The target is a GIY-YIG domain-containing protein.

Target sequence: MNSGIAQPGKAEPQWYLYLLECQRGTYTGITNNLAKRYQAHCTGKGARYTRANPPIALLGAEPFEDRAAASRAEYQLKQQTPSQKRRWAKQWPIQLDAH

Starting binder sequence: QSSEEAYQEIRREASGEVLNNVNIIREGIFLSGEISKDYAKNALRSLKYAIKQTKSKKVRRLLKKLFKAYKKELKEKVKKAAQQ

A model of the two together, with the target as the first chain:
């Protein structure tokens, strides 16, 4: 049980679109488990890009109802400039625990 | 002051990228049964990033305390995994 499942009434895992700061540039992805995915990137098991270019930080993550919605938003975000991606990330701080 | 006390104070005082990085690293530490050497290295790098990013002297001091505590915990978990 990981960061995306904090609410007891929810049947499906929470999907996220996230942005990583890496040593050179950023990495955009989707996941239903932010902490596990970040760990995978940190150990070179997340993606070829982040194996060669490990993450420095998680900049932000926007929640979505399902994988399809997250995937569509990922396509849109990947078309943005680096400045626009970083601005987007600032709007979506991580809330890993229930308030 | 324990690491949990420092974390709770950081939750009250920090926001944005700083809080994001503290939260994701803390979640990874508590959710993993085994911690690899690579994860520990990169997790500590992420905490150093948070220390550099904050503009608050209070938050920076708290983050340095948390860094020391998490570094110790990560070292012990890496040693335990290596003994398996």
């Amino acid at each position: 049980m990981n960061s995306g499942i904090a609410q007891p009434g929810k049947a499906e895992p929470q999907w996220y679109l996230y942005l990583l700061e890496c040593q050179r540039g950023t990495y955009t992805g989707i996941t239903n488990n932010l902490a596990k995915r970040y760990q995978a990137h940190c150990t070179g098991k997340g993606a070829r890009y982040t194996r060669a270019n490990p993450p420095i930080a998680l900049l932000g993550a926007e929640p979505f109802e399902d994988r399809a919605a997250a995937s569509r938003a990922e396509y849109q975000l990947k078309q943005q400039t680096p400045s626009q991606k970083r601005r987007w990330a600032k709007q979506w701080p991580i809330q890993l625990d229930a308030h | 002051q324990s690491s949990e006390e420092a974390y709770q104070e950081i939750r009250r005082e920090a926001s944005g990228e700083v809080l994001n990085n503290v939260n994701i690293i803390r979640e990874g530490i508590f959710l993993s049964g085994e911690i690899s050497k690579d994860y520990a290295k990169n997790a500590l790098r992420s905490l150093k990033y948070a220390i550099k990013q904050t503009k608050s002297k209070k938050v920076r001091r708290l983050l340095k305390k948390l860094f020391k505590a998490y570094k110790k915990e990560l070292k012990e978990k890496v040693k335990k995994a290596a003994q398996q």

All structures and effects on binding described here are computed, and none has been measured.

The first variant combines I24V, D38R and T54S, and the modelled interface improves. In the binder's second helix, I24 rests against target L34, A35, Y38 and L58; the smaller valine keeps all but L34. In the third helix, D38 only touches target T43, whereas the longer arginine also reaches G44 and donates hydrogen bonds to the backbone of T43 and R51. Loop position 54 makes no lasting contact with either side chain, while binder L31 gains contact with target A35 and K36. The arginine's new bonds are a plausible source of the gain, but the changes are not tested separately. All three enter the baseline.

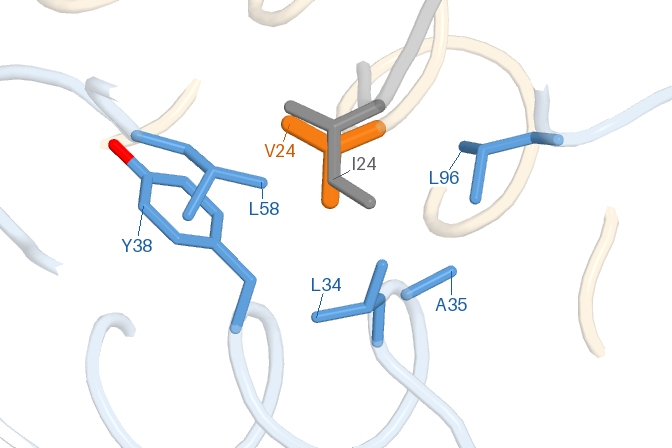
I24V beside target L34, A35, Y38, L58 and L96, with the old side chain in gray, the new one in orange and target residues in blue. In every panel, a dashed line is a polar contact in that particular model; the text follows the consensus of the predictions, so the two can differ.

With E17R, I35L and N42D, the modelled interface deteriorates sharply. In the baseline, binder E17 lies against target L59, loop residue I35 grazes target Q39, and binder N42 both touches target C42 and hydrogen-bonds to its backbone. The variant has no reliable placement on the target, so its contacts cannot be read. Reversing the charge at 17 could be responsible, as could replacing the amide at 42 with a carboxylate that cannot donate a hydrogen bond. The baseline stands.

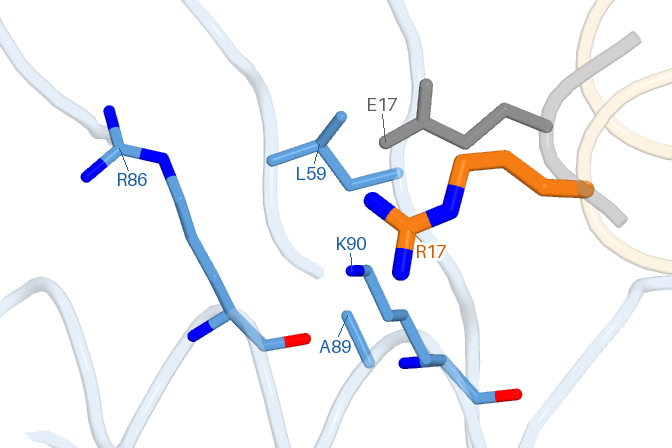
E17R near target L59, R86, A89 and K90, with the variant superimposed on the earlier design's pose.

L74M, in the binder's fourth helix, makes the modelled interface deteriorate. Neither leucine nor methionine has a persistent contact with the target. Elsewhere, binder S32 gains a hydrogen bond to target Q39, and binder L31 loses its hold on target A35 and K36. The more flexible methionine may alter the binder's own packing, an indirect effect. Leucine stays.

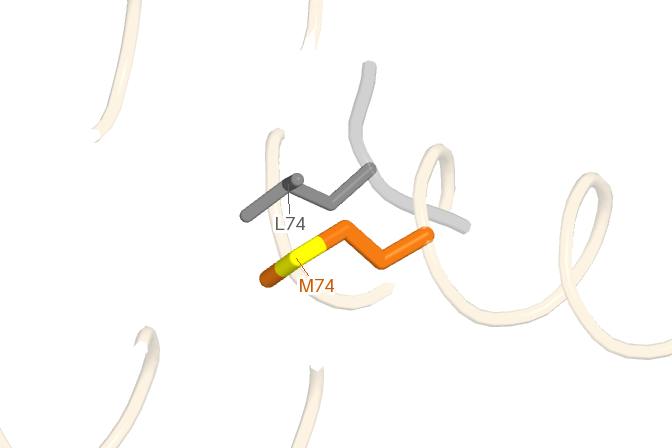
L74M, with no target residue close enough to draw.

The modelled interface improves when A6L and A69K are made together. These positions, in the binder's first and fourth helices, are off the interface before and after. The only shift is that binder L31 leaves target A35, so the contacts do not account for the gain. Both changes are carried forward.

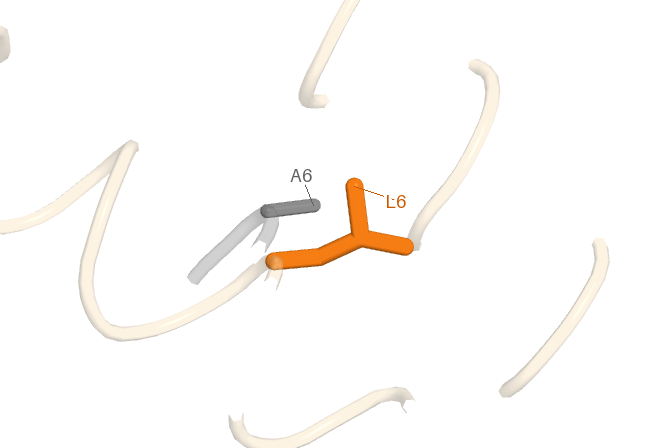
A6L, with no target residue within drawing range.

Y39L brings a large deterioration of the modelled interface. Binder Y39, in the third helix, lays its ring against target Q39 and C42. With leucine, the binder cannot be placed with confidence. Leucine is hydrophobic but shorter and lacks both the flat ring and the hydroxyl, which suggests that hydrophobicity alone is not enough here. Tyrosine is retained.

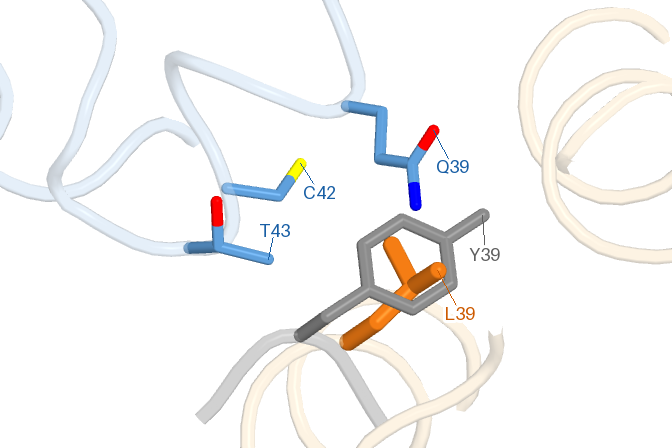
Y39L next to target Q39, C42 and T43.

Next comes S15E, and the modelled interface improves. This binder loop position, just ahead of the second helix, holds no regular contact with the target as serine or glutamate. A negative charge near the start of a helix can stabilize it, though that explanation is conjecture. E15 joins the baseline.

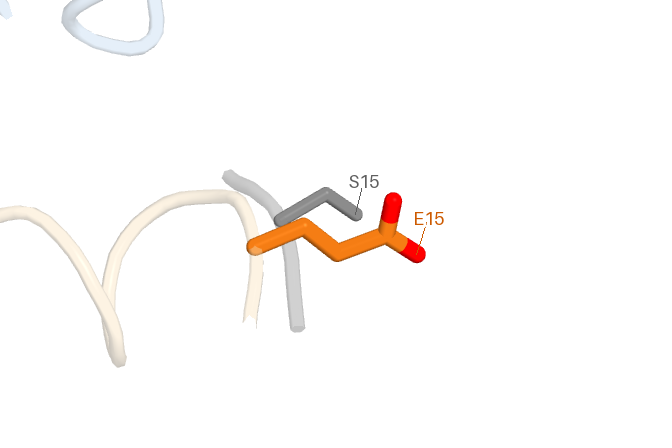
S15E, with no target residue near enough to show.

L74M is tried on this newer baseline, and again the modelled interface deteriorates. Position 74 remains away from the target. This time binder V24 gains contact with target L58 and binder R45 with target I56, while binder R38 loses its hydrogen bond to the backbone of target T43. The side effects differ between the two attempts, so a preference for leucine within the binder's fold seems likelier than any particular lost contact. The change is dropped.

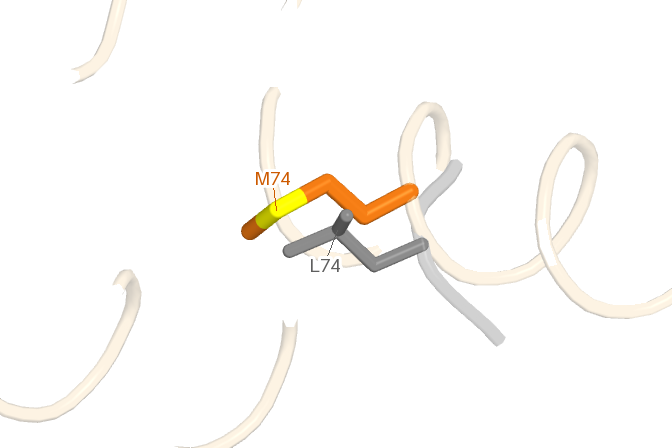
L74M in the newer background, with no target residue close enough to draw.

F30K, in the binder's second helix, improves the modelled interface. Neither side chain settles against the target, leaving the contacts with no explanation to offer. If the position faces solvent, a charged lysine would suit it better than an aromatic ring. The baseline takes on K30.

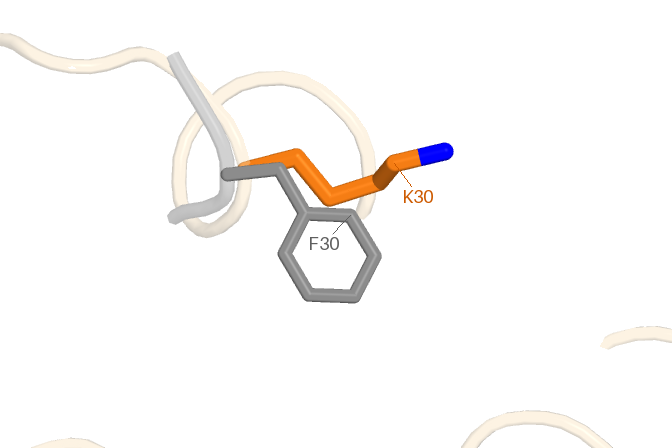
F30K, with no target residue in range.

For the variant carrying L19K, G28W and Y39D, the modelled interface deteriorates severely. In the baseline, binder L19 touches target L96, the backbone of binder G28 hydrogen-bonds to target Q39, and binder Y39 covers target Q39 and C42. The variant yields no dependable pose. Each change is a possible cause: lysine puts a charge beside a leucine, tryptophan adds bulk where the backbone approaches closely, and aspartate removes the ring. None is kept.

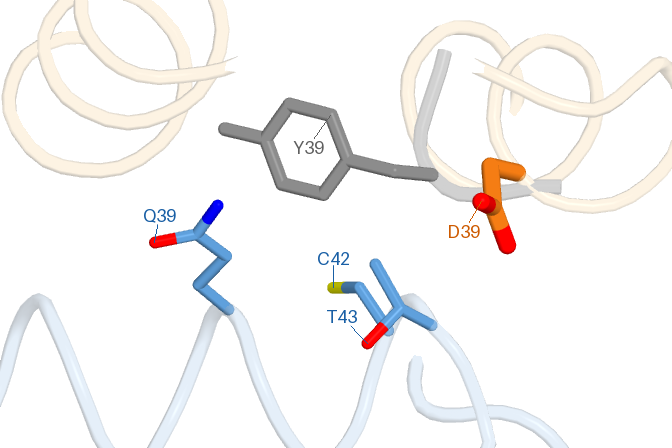
Y39D alongside target Q39, C42 and T43.

On its own, E17N causes the modelled interface to deteriorate greatly. Binder E17, in the second helix, only brushes target L58, L59 and K90, and asparagine instead brushes P93. Binder R11 also loses contact with target L96, and binder N20 with target L58. Glutamate's negative charge may complement target K90, an attraction that needs little direct contact. This would also fit the earlier variant containing E17R. E17 stays.

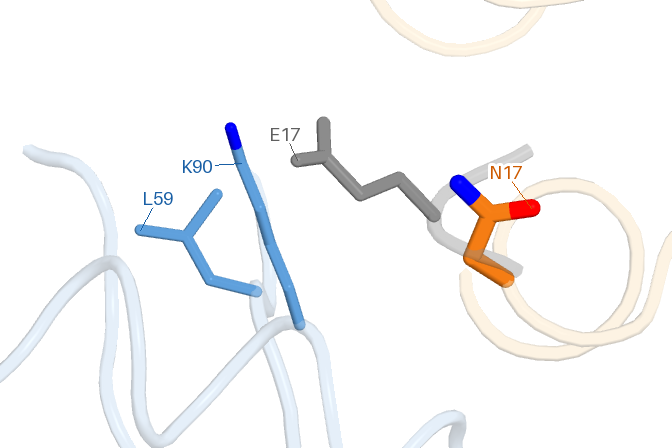
E17N near target L59 and K90.

The modelled interface also deteriorates steeply with S46Q. Binder S46, in the third helix, sits against target Y38 and hydrogen-bonds both to it and to the backbone of target I56. Glutamine leaves the binding pose uncertain. It can form hydrogen bonds too, but is probably too long for a space that serine's small hydroxyl serves well. The baseline is unchanged.

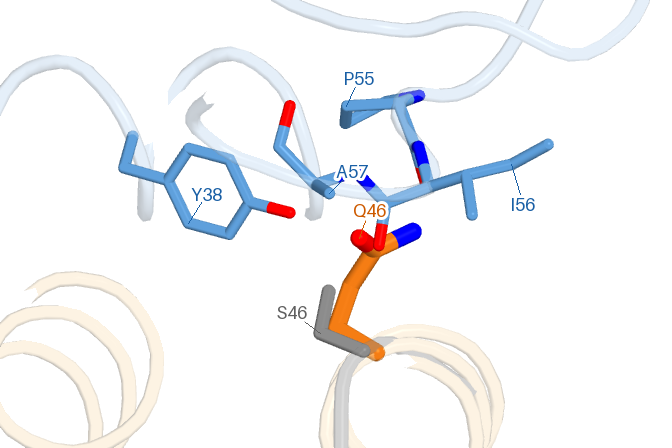
S46Q among target Y38, P55, I56 and A57, with the variant overlaid on the earlier design's pose.

Under Y39W, the modelled interface deteriorates. Tryptophan keeps tyrosine's contacts with target Q39 and C42 and extends to T43, and binder R38 gains a hydrogen bond to the backbone of target C42. However, the backbone of binder G28 loses its bond to target Q39. The cost is smaller than with leucine, suggesting that an aromatic ring helps but that the larger one disturbs its surroundings. Tyrosine remains.

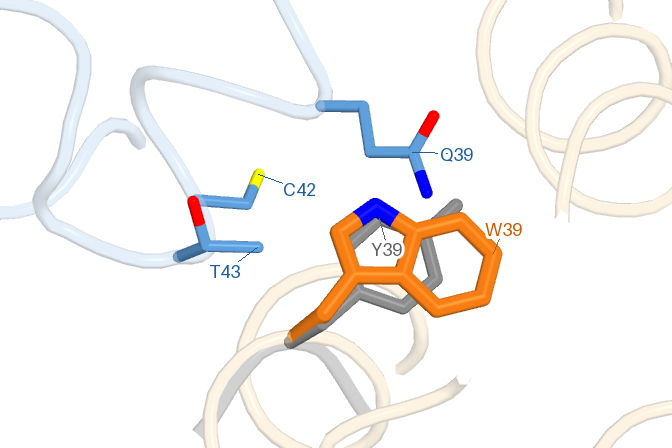
Y39W against target Q39, C42 and T43.

V24L, E34D and N42K together make the modelled interface deteriorate heavily. Binder V24 now touches target A35 and Y38, and leucine adds L34 and L58. Binder loop position 34 skims target Q39 with either acid. Lysine at 42 touches target C42 and P54 but loses asparagine's hydrogen bond to the C42 backbone. Along the binder's second helix, N20 gains target P93, but L19, N20 and E27 lose target L96, L58 and A35, respectively. The lost bond or a helix displaced by leucine could explain the result, and all three changes are discarded.

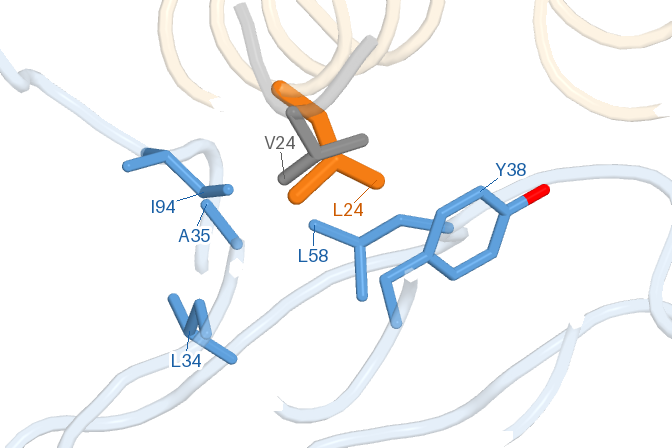
V24L surrounded by target L34, A35, Y38, L58 and I94.

V24T produces a large deterioration in the modelled interface. Threonine keeps valine's contact with target Y38 but loses A35. The two side chains have nearly the same shape, so the likely cost is placing a hydroxyl, in place of a methyl group, against a nonpolar patch. Valine is kept.

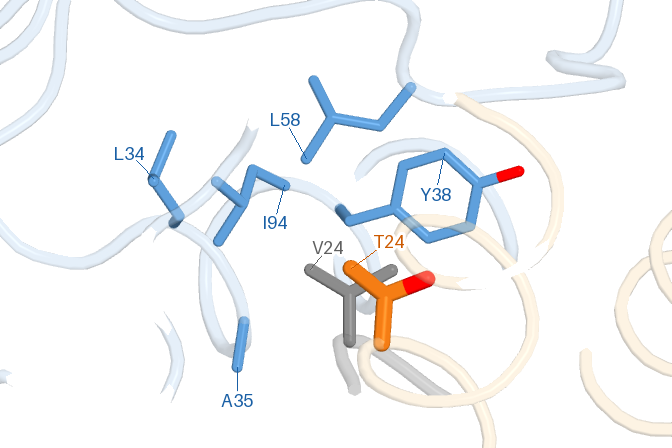
V24T facing target L34, A35, Y38, L58 and I94.

With N20M, the modelled interface deteriorates drastically. Binder N20, in the second helix, nestles against target L58 and I94 and hydrogen-bonds to the backbone of L59 and I94. No trustworthy pose emerges with methionine. Although the neighboring side chains are hydrophobic, the backbone groups here apparently need a polar partner, which methionine cannot supply. N20 stays.

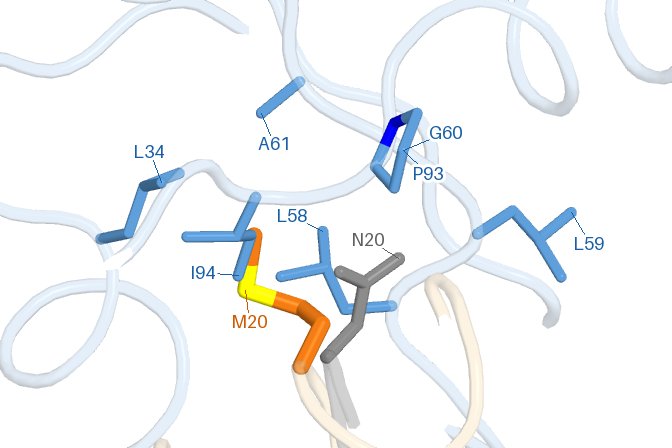
N20M near target L34, L58, L59, G60, A61, P93 and I94, with the variant placed on the earlier design's pose.

L19F improves the modelled interface. Leucine and phenylalanine both meet target L96 from the binder's second helix, and the ring may offer it a broader nonpolar surface. Binder N21 gains a hydrogen bond to the backbone of target I56 as binder S46 loses one, and binder N42 gains contact with target P54. F19 is adopted.

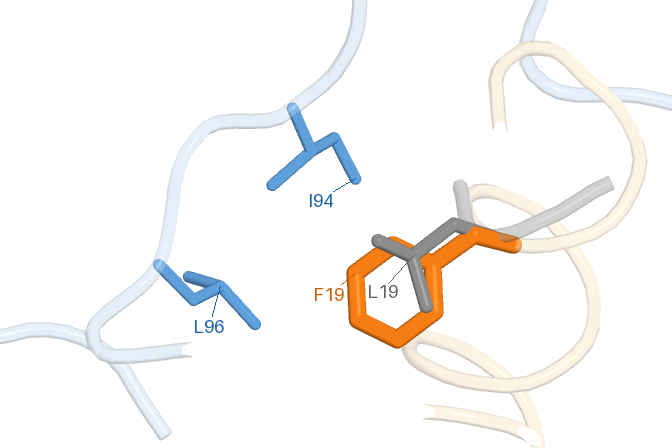
L19F beside target I94 and L96.

This variant is the best overall. It carries A6L, S15E, L19F, I24V, F30K, D38R, T54S and A69K, and its confidently modelled interface is greatly improved over the start.

Final binder sequence: QSSEELYQEIRREAEGEVFNNVNVIREGIKLSGEISKRYAKNALRSLKYAIKQSKSKKVRRLLKKLFKKYKKELKEKVKKAAQQ

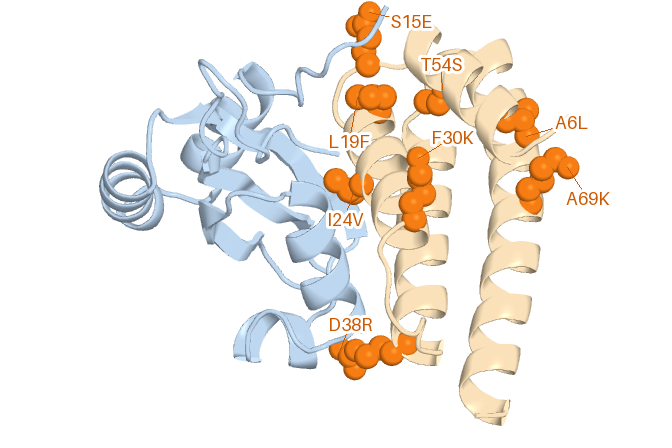
The final complex, with the target in pale blue, the binder in pale orange and side chains that differ from the start as orange spheres.

Against this target, the predictions favor nonpolar packing combined with hydrogen bonds to the target backbone, mostly from the binder's second and third helices. In the second helix, they favor an aromatic F19 against target L96, a polar N20 bonding to the backbone of target L58 and I94, and a compact, nonpolar V24 against target A35 and Y38. An acidic E17 is preferred despite its light contact. Binder N21, never varied, bonds to the backbone of target I56 and L58, and G28 brings the binder's backbone up to target Q39.

In the third helix, the predictions favor tyrosine at 39 over target Q39 and C42, and a small serine at 46 bonding to target Y38. Binder R38 and N42 supply hydrogen bonds to the target backbone, though the evidence for both comes from combined changes. The predictions disfavor asparagine at 17, methionine at 20, threonine at 24, leucine or tryptophan at 39, and glutamine at 46. Away from the interface, they favor E15, K30 and L74, so positions that do not touch the target also deserve attention.